# Substitutions in a nanobody against an HNH nuclease domain-containing protein

The starting design was a 124-residue nanobody modelled against a patch of helix and loop on an HNH nuclease domain-containing protein from Actinomycetota. All structures and binding outcomes described here were predicted by computation, not measured.

Target sequence: MEATQRATPADAPATVVEFARSYNERIVRQRHHQPLFRSAVIHAYERKCAVCRLPFTELLDAAHIKSDAEGGPAKVANGLALCKIHHGAFDANIIGISPDYVVQVRHSVLETFDGPTLQHAIKEMHGERLRQIPQSRSEKPDRDLLAERFETFRQAS

Starting design: QVQLVESGGGLVQTGDSLRLSCAASGRTSSIYWLGWFRQAPGKERELVAAILSTGSFAYYADFAKGRFTISRDNAKNMLYLRMSSLKPEDTAVYYCAARDKDATGTDEDDFDYWGQGTQVTVSS

Predicted starting complex, target first:
Amino acid sequence: MEATQRATPADAPATVVEFARSYNERIVRQRHHQPLFRSAVIHAYERKCAVCRLPFTELLDAAHIKSDAEGGPAKVANGLALCKIHHGAFDANIIGISPDYVVQVRHSVLETFDGPTLQHAIKEMHGERLRQIPQSRSEKPDRDLLAERFETFRQAS
Amino acid sequence: QVQLVESGGGLVQTGDSLRLSCAASGRTSSIYWLGWFRQAPGKERELVAAILSTGSFAYYADFAKGRFTISRDNAKNMLYLRMSSLKPEDTAVYYCAARDKDATGTDEDDFDYWGQGTQVTVSS
């Protein structure tokens, strides 16, 4: 298991001593600073994945369309509620989201044949509109930020 | 510029209720989040509750859920924290804070404007 899971720790001690010490320090700091962006984004998406509507918040992340490092605003319009599979796919440019809220799948992935997760969760989403977005106009995904992010997806494809 | 002034703190007994108020002035149209933080002696400042400037969503720390209610009055530029079932562990200086719409800092919970704080003391 990679160390990338250290952001949402359990209360129980971890099984790896070195990881547990670092993890505990992060737990203490995060108990005092709840991620407001995550909470607001997931609420605005009615606790469902934007792509597939998976309704379990334990399996949802709040993804930034434009990252903090690149100057992305800390607003719901710069966020997408995505399940773990679609969040990973989005970050890896396996999927992109157009400014018209249409999911696009990397061409090489569309040509890959494998089991049901690739087929149903990824390939079948190609060309489909987002199935869940906020109802409030000010909270809908920002189309200009999507356009900028979508260009990165296109160039990586 | 935004100025924030807290009021309503004081000495109460375990089990009492108390309402804190925060008056906001200045360029309040730039505010995206309003929130309450607290800091007990020797501890780090911690978020208690926050509300979007639209009023559409409020967040509560685990210790505040079910006991505290954040609310706002947009017409008066007021933010409130109603605290009930108070415990000695709630003893702290309570701060009103606001985050700008255009804030792009590295910590999503960083707030840009702060009041001077109001003391709440809960006795046994």

Numbering runs sequentially along each chain and follows no antibody scheme. The binder's Trp33, Leu47, Ala50, Tyr59 and Phe111 surrounded target Leu36, while Phe57 in CDR2 lay across target Ser39, Ala40 and His43 on the same helix. Tyr32 in CDR1 reached the target loop at Lys75 and Val76. In CDR3, Glu108 touched target Phe37 but sat near the similarly charged target Asp68.

## 1. Tyr32Asp

As far as binding the target goes, Tyr32Asp was predicted to be strongly detrimental. The tyrosine had rested against target Lys75 and hydrogen-bonded to the backbone of target Val76. With aspartate, the binder could not be placed reliably, suggesting that a charge complementary to lysine could not replace the ring's reach and packing.

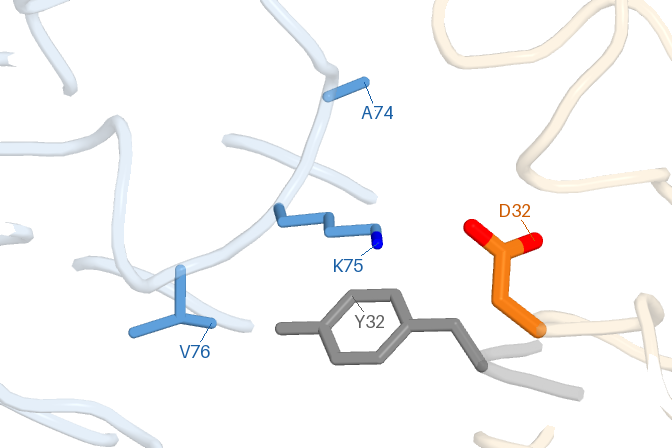
Tyr32Asp near target Ala74, Lys75 and Val76, with the old side chain gray, the new one orange and target residues blue. Each close-up shows one of several predicted models, with close polar atoms joined by dashes; some don't hold up in repeat predictions, and the text doesn't count them.

## 2. Phe57Thr

Introducing Phe57Thr sharply lowered predicted affinity. Threonine hydrogen-bonded to target His43 but gave up the ring's coverage of target Ser39, Ala40 and His43. The binder shifted and its Tyr32 lost both loop contacts, so the ring probably helped orient the whole interface.

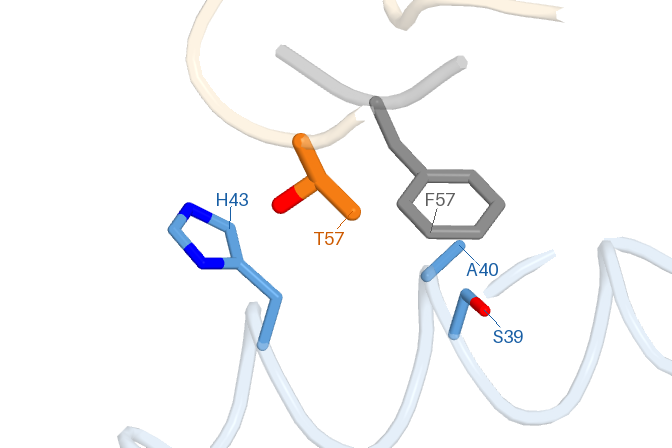
Phe57Thr beside target Ser39, Ala40 and His43.

## 3. Leu52Lys/Ser56Gly

The short version for Leu52Lys/Ser56Gly: likely much worse binding. Binder Leu52 had grazed target Ala40 and Glu139, and binder Ser56 had grazed target His43 and Glu139. The variant had no dependable binding geometry. A charge near the small, nonpolar alanine or a more flexible CDR2 could have been responsible.

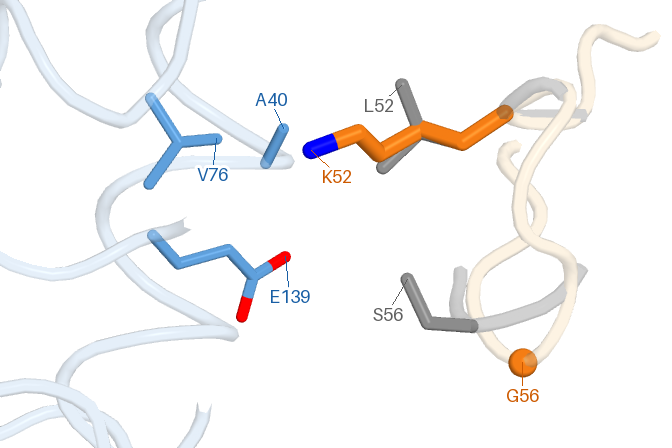
Leu52Lys/Ser56Gly laid onto the earlier pose, with target Ala40, Val76 and Glu139.

## 4. Asp109Ser

For target binding, Asp109Ser was computed to be beneficial. Aspartate had touched target His33 and hydrogen-bonded to the backbone of target Leu36, whereas serine made no lasting contact. Binder Glu108 took over bonding to that backbone, met target Gln34 and no longer sat near target Asp68, which binder Thr106 now contacted. The gain probably reflected a rearranged CDR3 with less charge repulsion. This variant became the running best.

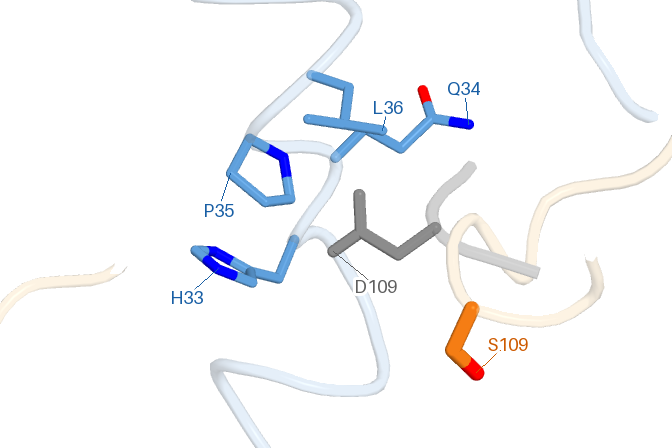
Asp109Ser beside target His33, Gln34, Pro35 and Leu36.

## 5. Asp107Gly

Introducing Asp107Gly into the running best lowered its predicted affinity. Neither residue engaged the target consistently, but the binder moved and its Tyr59 gained contact with target Ser39. The contacts did not explain the decline; glycine may have loosened CDR3.

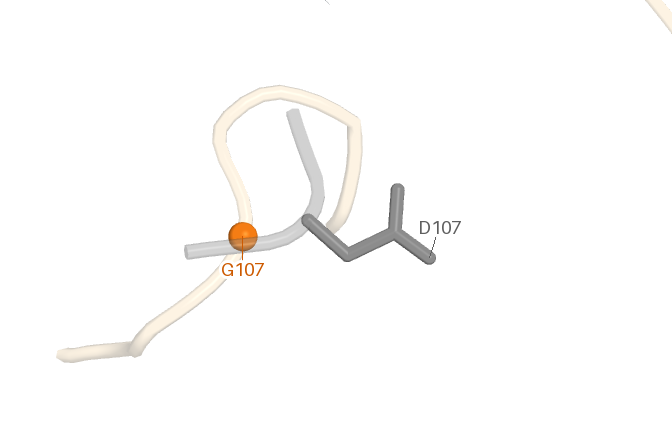
Asp107Gly with the old binder laid onto the new pose and no target residue near enough to draw.

## 6. Leu52Phe/Ala103Met

In short, Leu52Phe/Ala103Met was expected to bind much worse. The leucine had lightly touched target Ala40 and Glu139, and the alanine target Ala74. With both enlarged, no convincing complex emerged. Crowding was plausible, but neither substitution could be singled out.

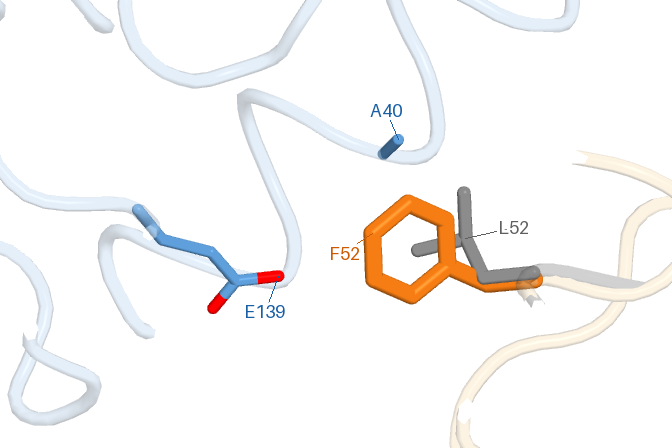
Leu52Phe laid onto the earlier pose, with target Ala40 and Glu139.

## 7. Tyr32Glu

As far as predicted binding went, Tyr32Glu was highly detrimental. Glutamate still lay against target Lys75 but lost the hydrogen bond to the backbone of target Val76. Although longer than aspartate, it apparently could not stand in for tyrosine either.

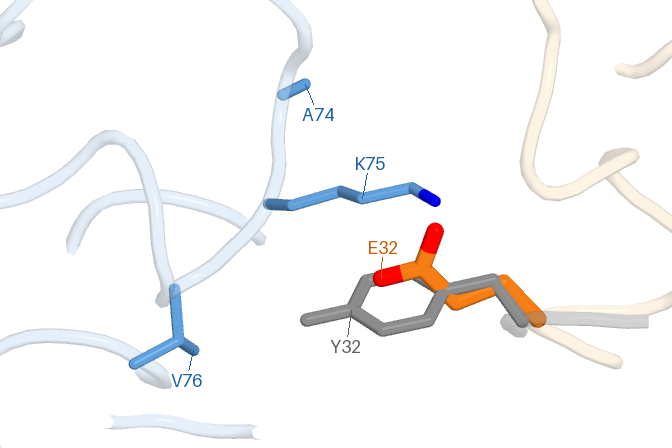
Tyr32Glu beside target Ala74, Lys75 and Val76.

## 8. Tyr32Glu/Lys101Arg

Introducing Tyr32Glu/Lys101Arg greatly reduced modelled affinity. The pair removed the tyrosine that held target Lys75 and Val76, and kept a positive charge where binder Lys101 had skimmed target Lys75. The binder's placement became uncertain. Arginine did not rescue the glutamate substitution, though its own effect was not isolated.

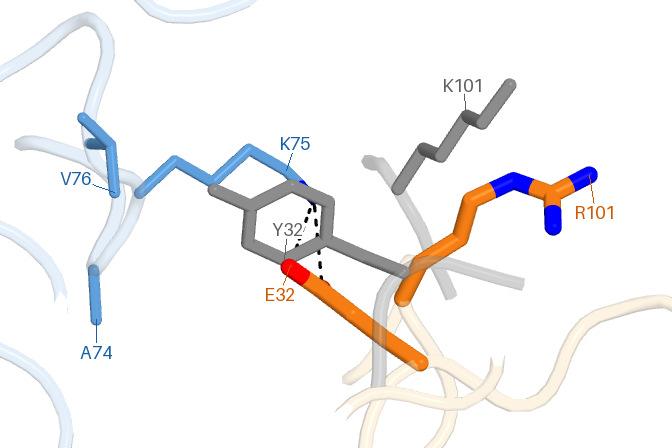
Tyr32Glu/Lys101Arg near target Ala74, Lys75 and Val76.

## 9. Tyr32Trp

The short version for Tyr32Trp: much worse predicted binding. Tryptophan contacted target Ala40, Lys75 and Val76 but lacked tyrosine's hydrogen bond to the backbone. The binder shifted, gaining CDR3 contacts with target Gly71 and Ala74, while its Phe57 left target Ala40 and its Thr106 left target Asp68. An aromatic ring alone therefore seemed insufficient here.

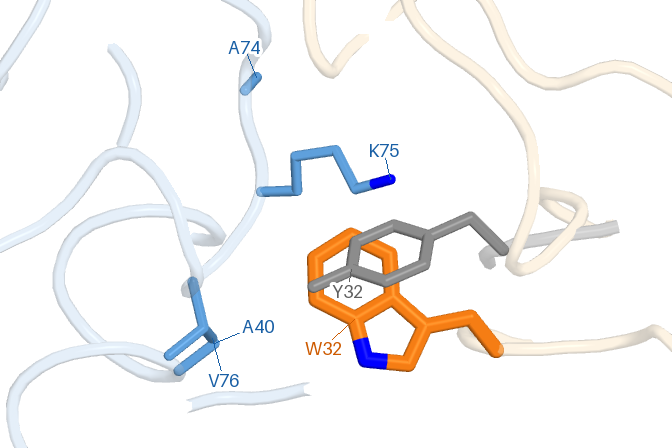
Tyr32Trp among target Ala40, Ala74, Lys75 and Val76.

## 10. Leu52His

For target binding, Leu52His was predicted to be severely detrimental. Replacing the leucine that bordered target Ala40 and Glu139 left no well-defined complex. As a single substitution, it indicated that this lightly contacting position mattered, perhaps because leucine fitted a space unsuited to rings or charges.

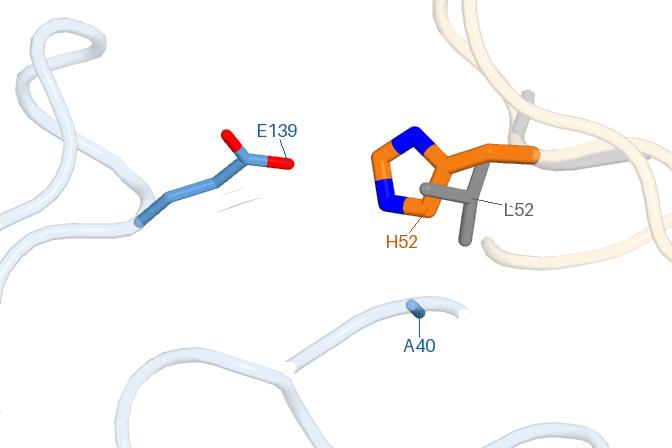
Leu52His laid onto the earlier pose, with target Ala40 and Glu139.

## 11. Tyr59Phe/Arg99Gln

Introducing Tyr59Phe/Arg99Gln raised predicted affinity. Phenylalanine kept the tyrosine's contacts with target Pro35 and Leu36 and added target Ser39. Glutamine just reached target Ala74, where arginine had made no persistent contact.

CDR3 contacts also changed. Binder Ala103 formed a backbone-to-backbone hydrogen bond with target Ala74, binder Thr104 met target Asp68, and binder Thr106 moved from that aspartate to target Leu36. Binder Glu108 released target Gln34 and Leu36. A less polar ring on the helix or less positive charge in CDR3 could have helped, but their effects were not separated. Both were carried into the running best.

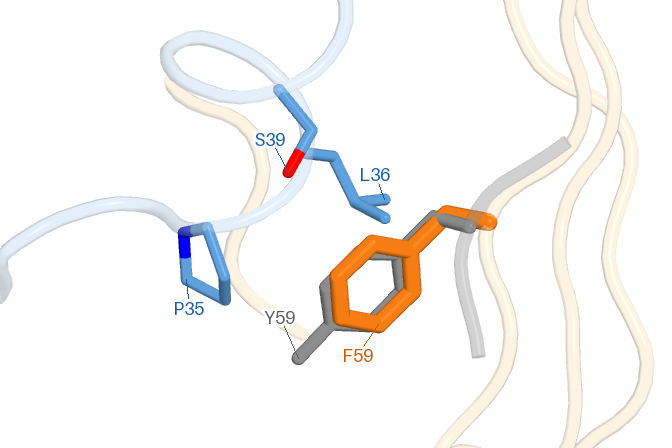
Tyr59Phe against target Pro35, Leu36 and Ser39.

## 12. Phe59Met

In brief, Phe59Met was expected to bind far worse. Methionine retained target Pro35 and Leu36 but not Ser39. The pose changed, separating binder Leu47, Ala103 and Thr104 from target Leu36, Ala74 and Asp68, respectively. A flat, rigid ring apparently braced the helix better than a flexible hydrophobic chain.

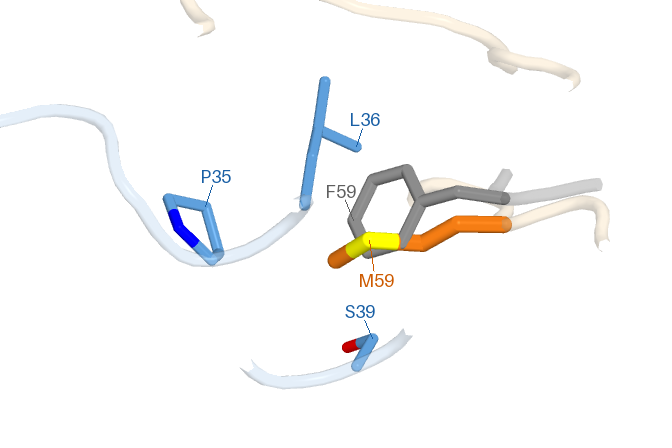
Phe59Met near target Pro35, Leu36 and Ser39.

## 13. Lys101Glu

As far as binding the target goes, Lys101Glu was modelled as beneficial. The lysine had only brushed target Pro73 and Lys75, whereas glutamate formed a salt bridge with the latter. Reversing the charge probably turned repulsion into attraction, and the substitution joined the running best.

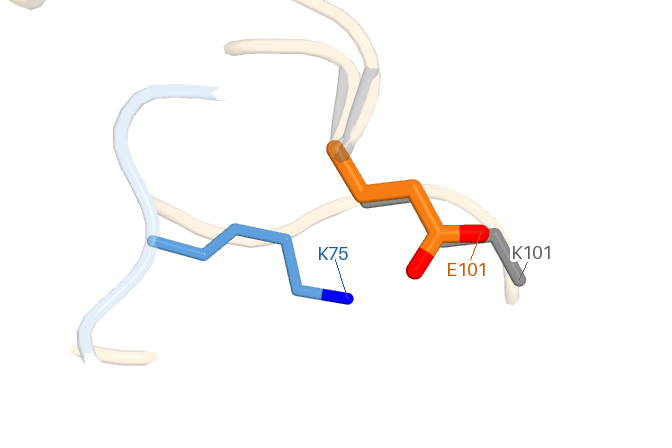
Lys101Glu beside target Lys75.

## 14. Tyr32Phe/Phe57Leu

Introducing Tyr32Phe/Phe57Leu steeply lowered computed affinity. The pair removed the hydroxyl from the residue bonded to target Val76, along with the ring spanning target Ser39, Ala40 and His43. No reliable pose remained. Earlier trials had found both positions sensitive, so either loss could have contributed.

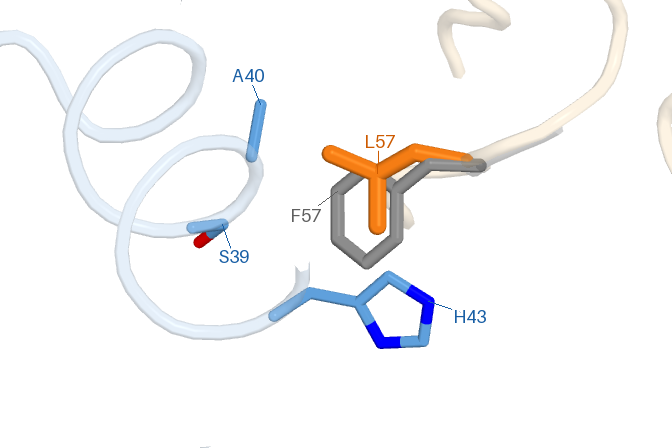
Phe57Leu laid onto the earlier pose, with target Ser39, Ala40 and His43.

## 15. Thr104Ser

The short version for Thr104Ser: much weaker predicted binding. Threonine had nestled against target Asp68, Gly71 and Gly72. Serine made only glancing contact with target Asp68, Gly72 and Ala74, and the binder shifted. Threonine's extra methyl group probably filled space against the target's glycines, which have no side chains to offer.

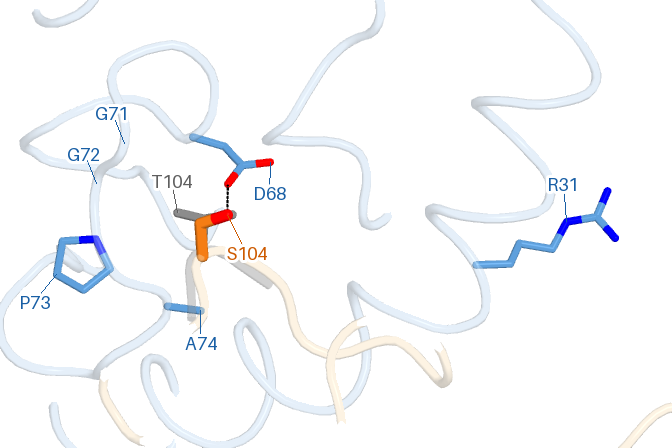
Thr104Ser near target Asp68, Gly71, Gly72 and Ala74.

## 16. Asp107Lys

For target binding, Asp107Lys was predicted to be strongly detrimental. A marginal contact with target Gln34 gave way to one with target His33, the pose moved, and binder Thr104 lost target Asp68. Since glycine had also fared worse here, aspartate may have supported the loop's shape or local charge balance.

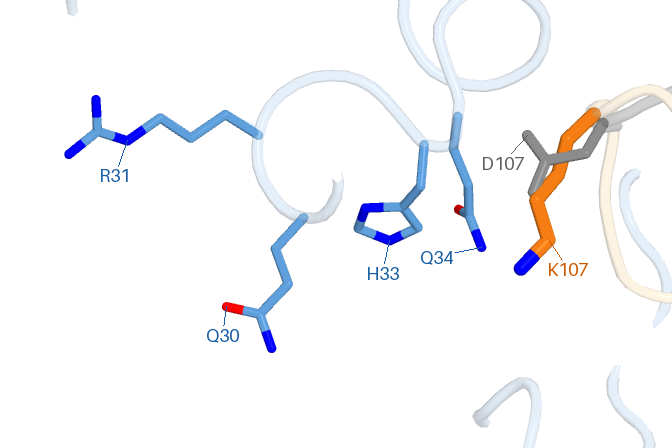
Asp107Lys near target Gln30, Arg31, His33 and Gln34.

## 17. Asp110Gly

Introducing Asp110Gly lowered predicted affinity. Neither residue had a stable target contact. However, binder Glu101 lost its salt bridge to target Lys75 and binder Thr104 lost target Asp68 and Gly72, although binder Thr106 gained target Gln34. The aspartate probably helped position CDR3 indirectly.

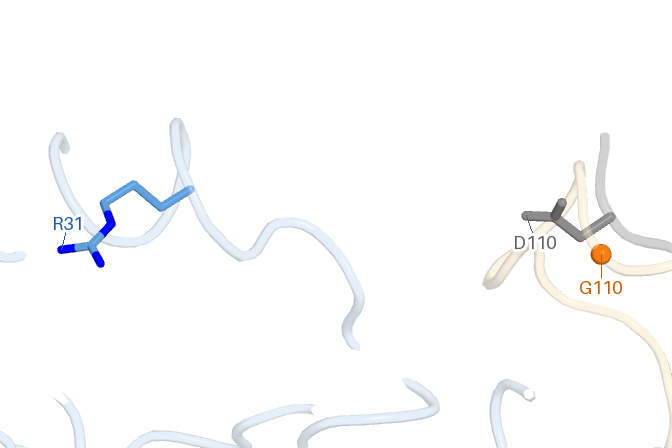
Asp110Gly with target Arg31.

## The final design and what the target favors

The best design overall came from trial 13 and carried Tyr59Phe/Arg99Gln/Lys101Glu/Asp109Ser. It was predicted to bind far better than the starting design, with a confidently modelled interface.

Final design: QVQLVESGGGLVQTGDSLRLSCAASGRTSSIYWLGWFRQAPGKERELVAAILSTGSFAFYADFAKGRFTISRDNAKNMLYLRMSSLKPEDTAVYYCAAQDEDATGTDESDFDYWGQGTQVTVSS

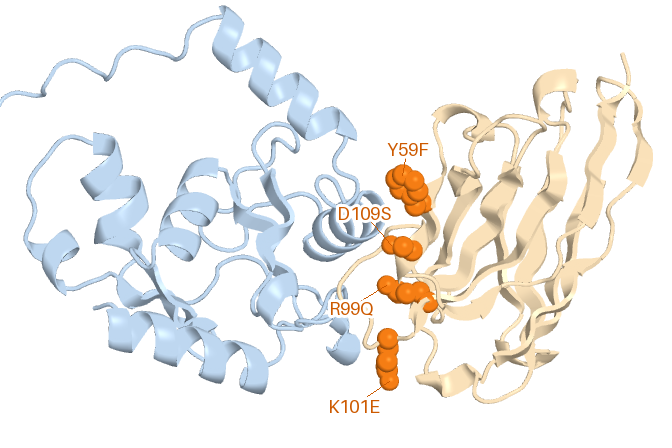
The final complex, with the target pale blue, the binder pale orange and side chains that differ from the start as orange spheres.

On the target helix, the predictions favored a largely hydrophobic enclosure of Leu36, supplied by binder Trp33, Leu47, Ala50, Phe59, Thr106 and Phe111. They preferred phenylalanine at binder positions 57 and 59, covering the helix from target Pro35 to His43.

On the target loop, they favored binder Tyr32 for packing against target Lys75 and bonding to the backbone of target Val76. An acidic partner for that lysine helped at binder position 101 but hurt at 32. The backbone of binder Ala103 paired with target Ala74, and the branched side chain of binder Thr104 fitted against target Asp68, Gly71 and Gly72. Serine was preferred to aspartate at binder position 109.

The predictions argued against replacing the binder's Tyr32, removing its rings at 57 or 59, trimming its Thr104, or putting a ring or charge at its position 52. They also favored keeping binder Asp107 and Asp110, showing that residues with little direct contact were not necessarily free to change.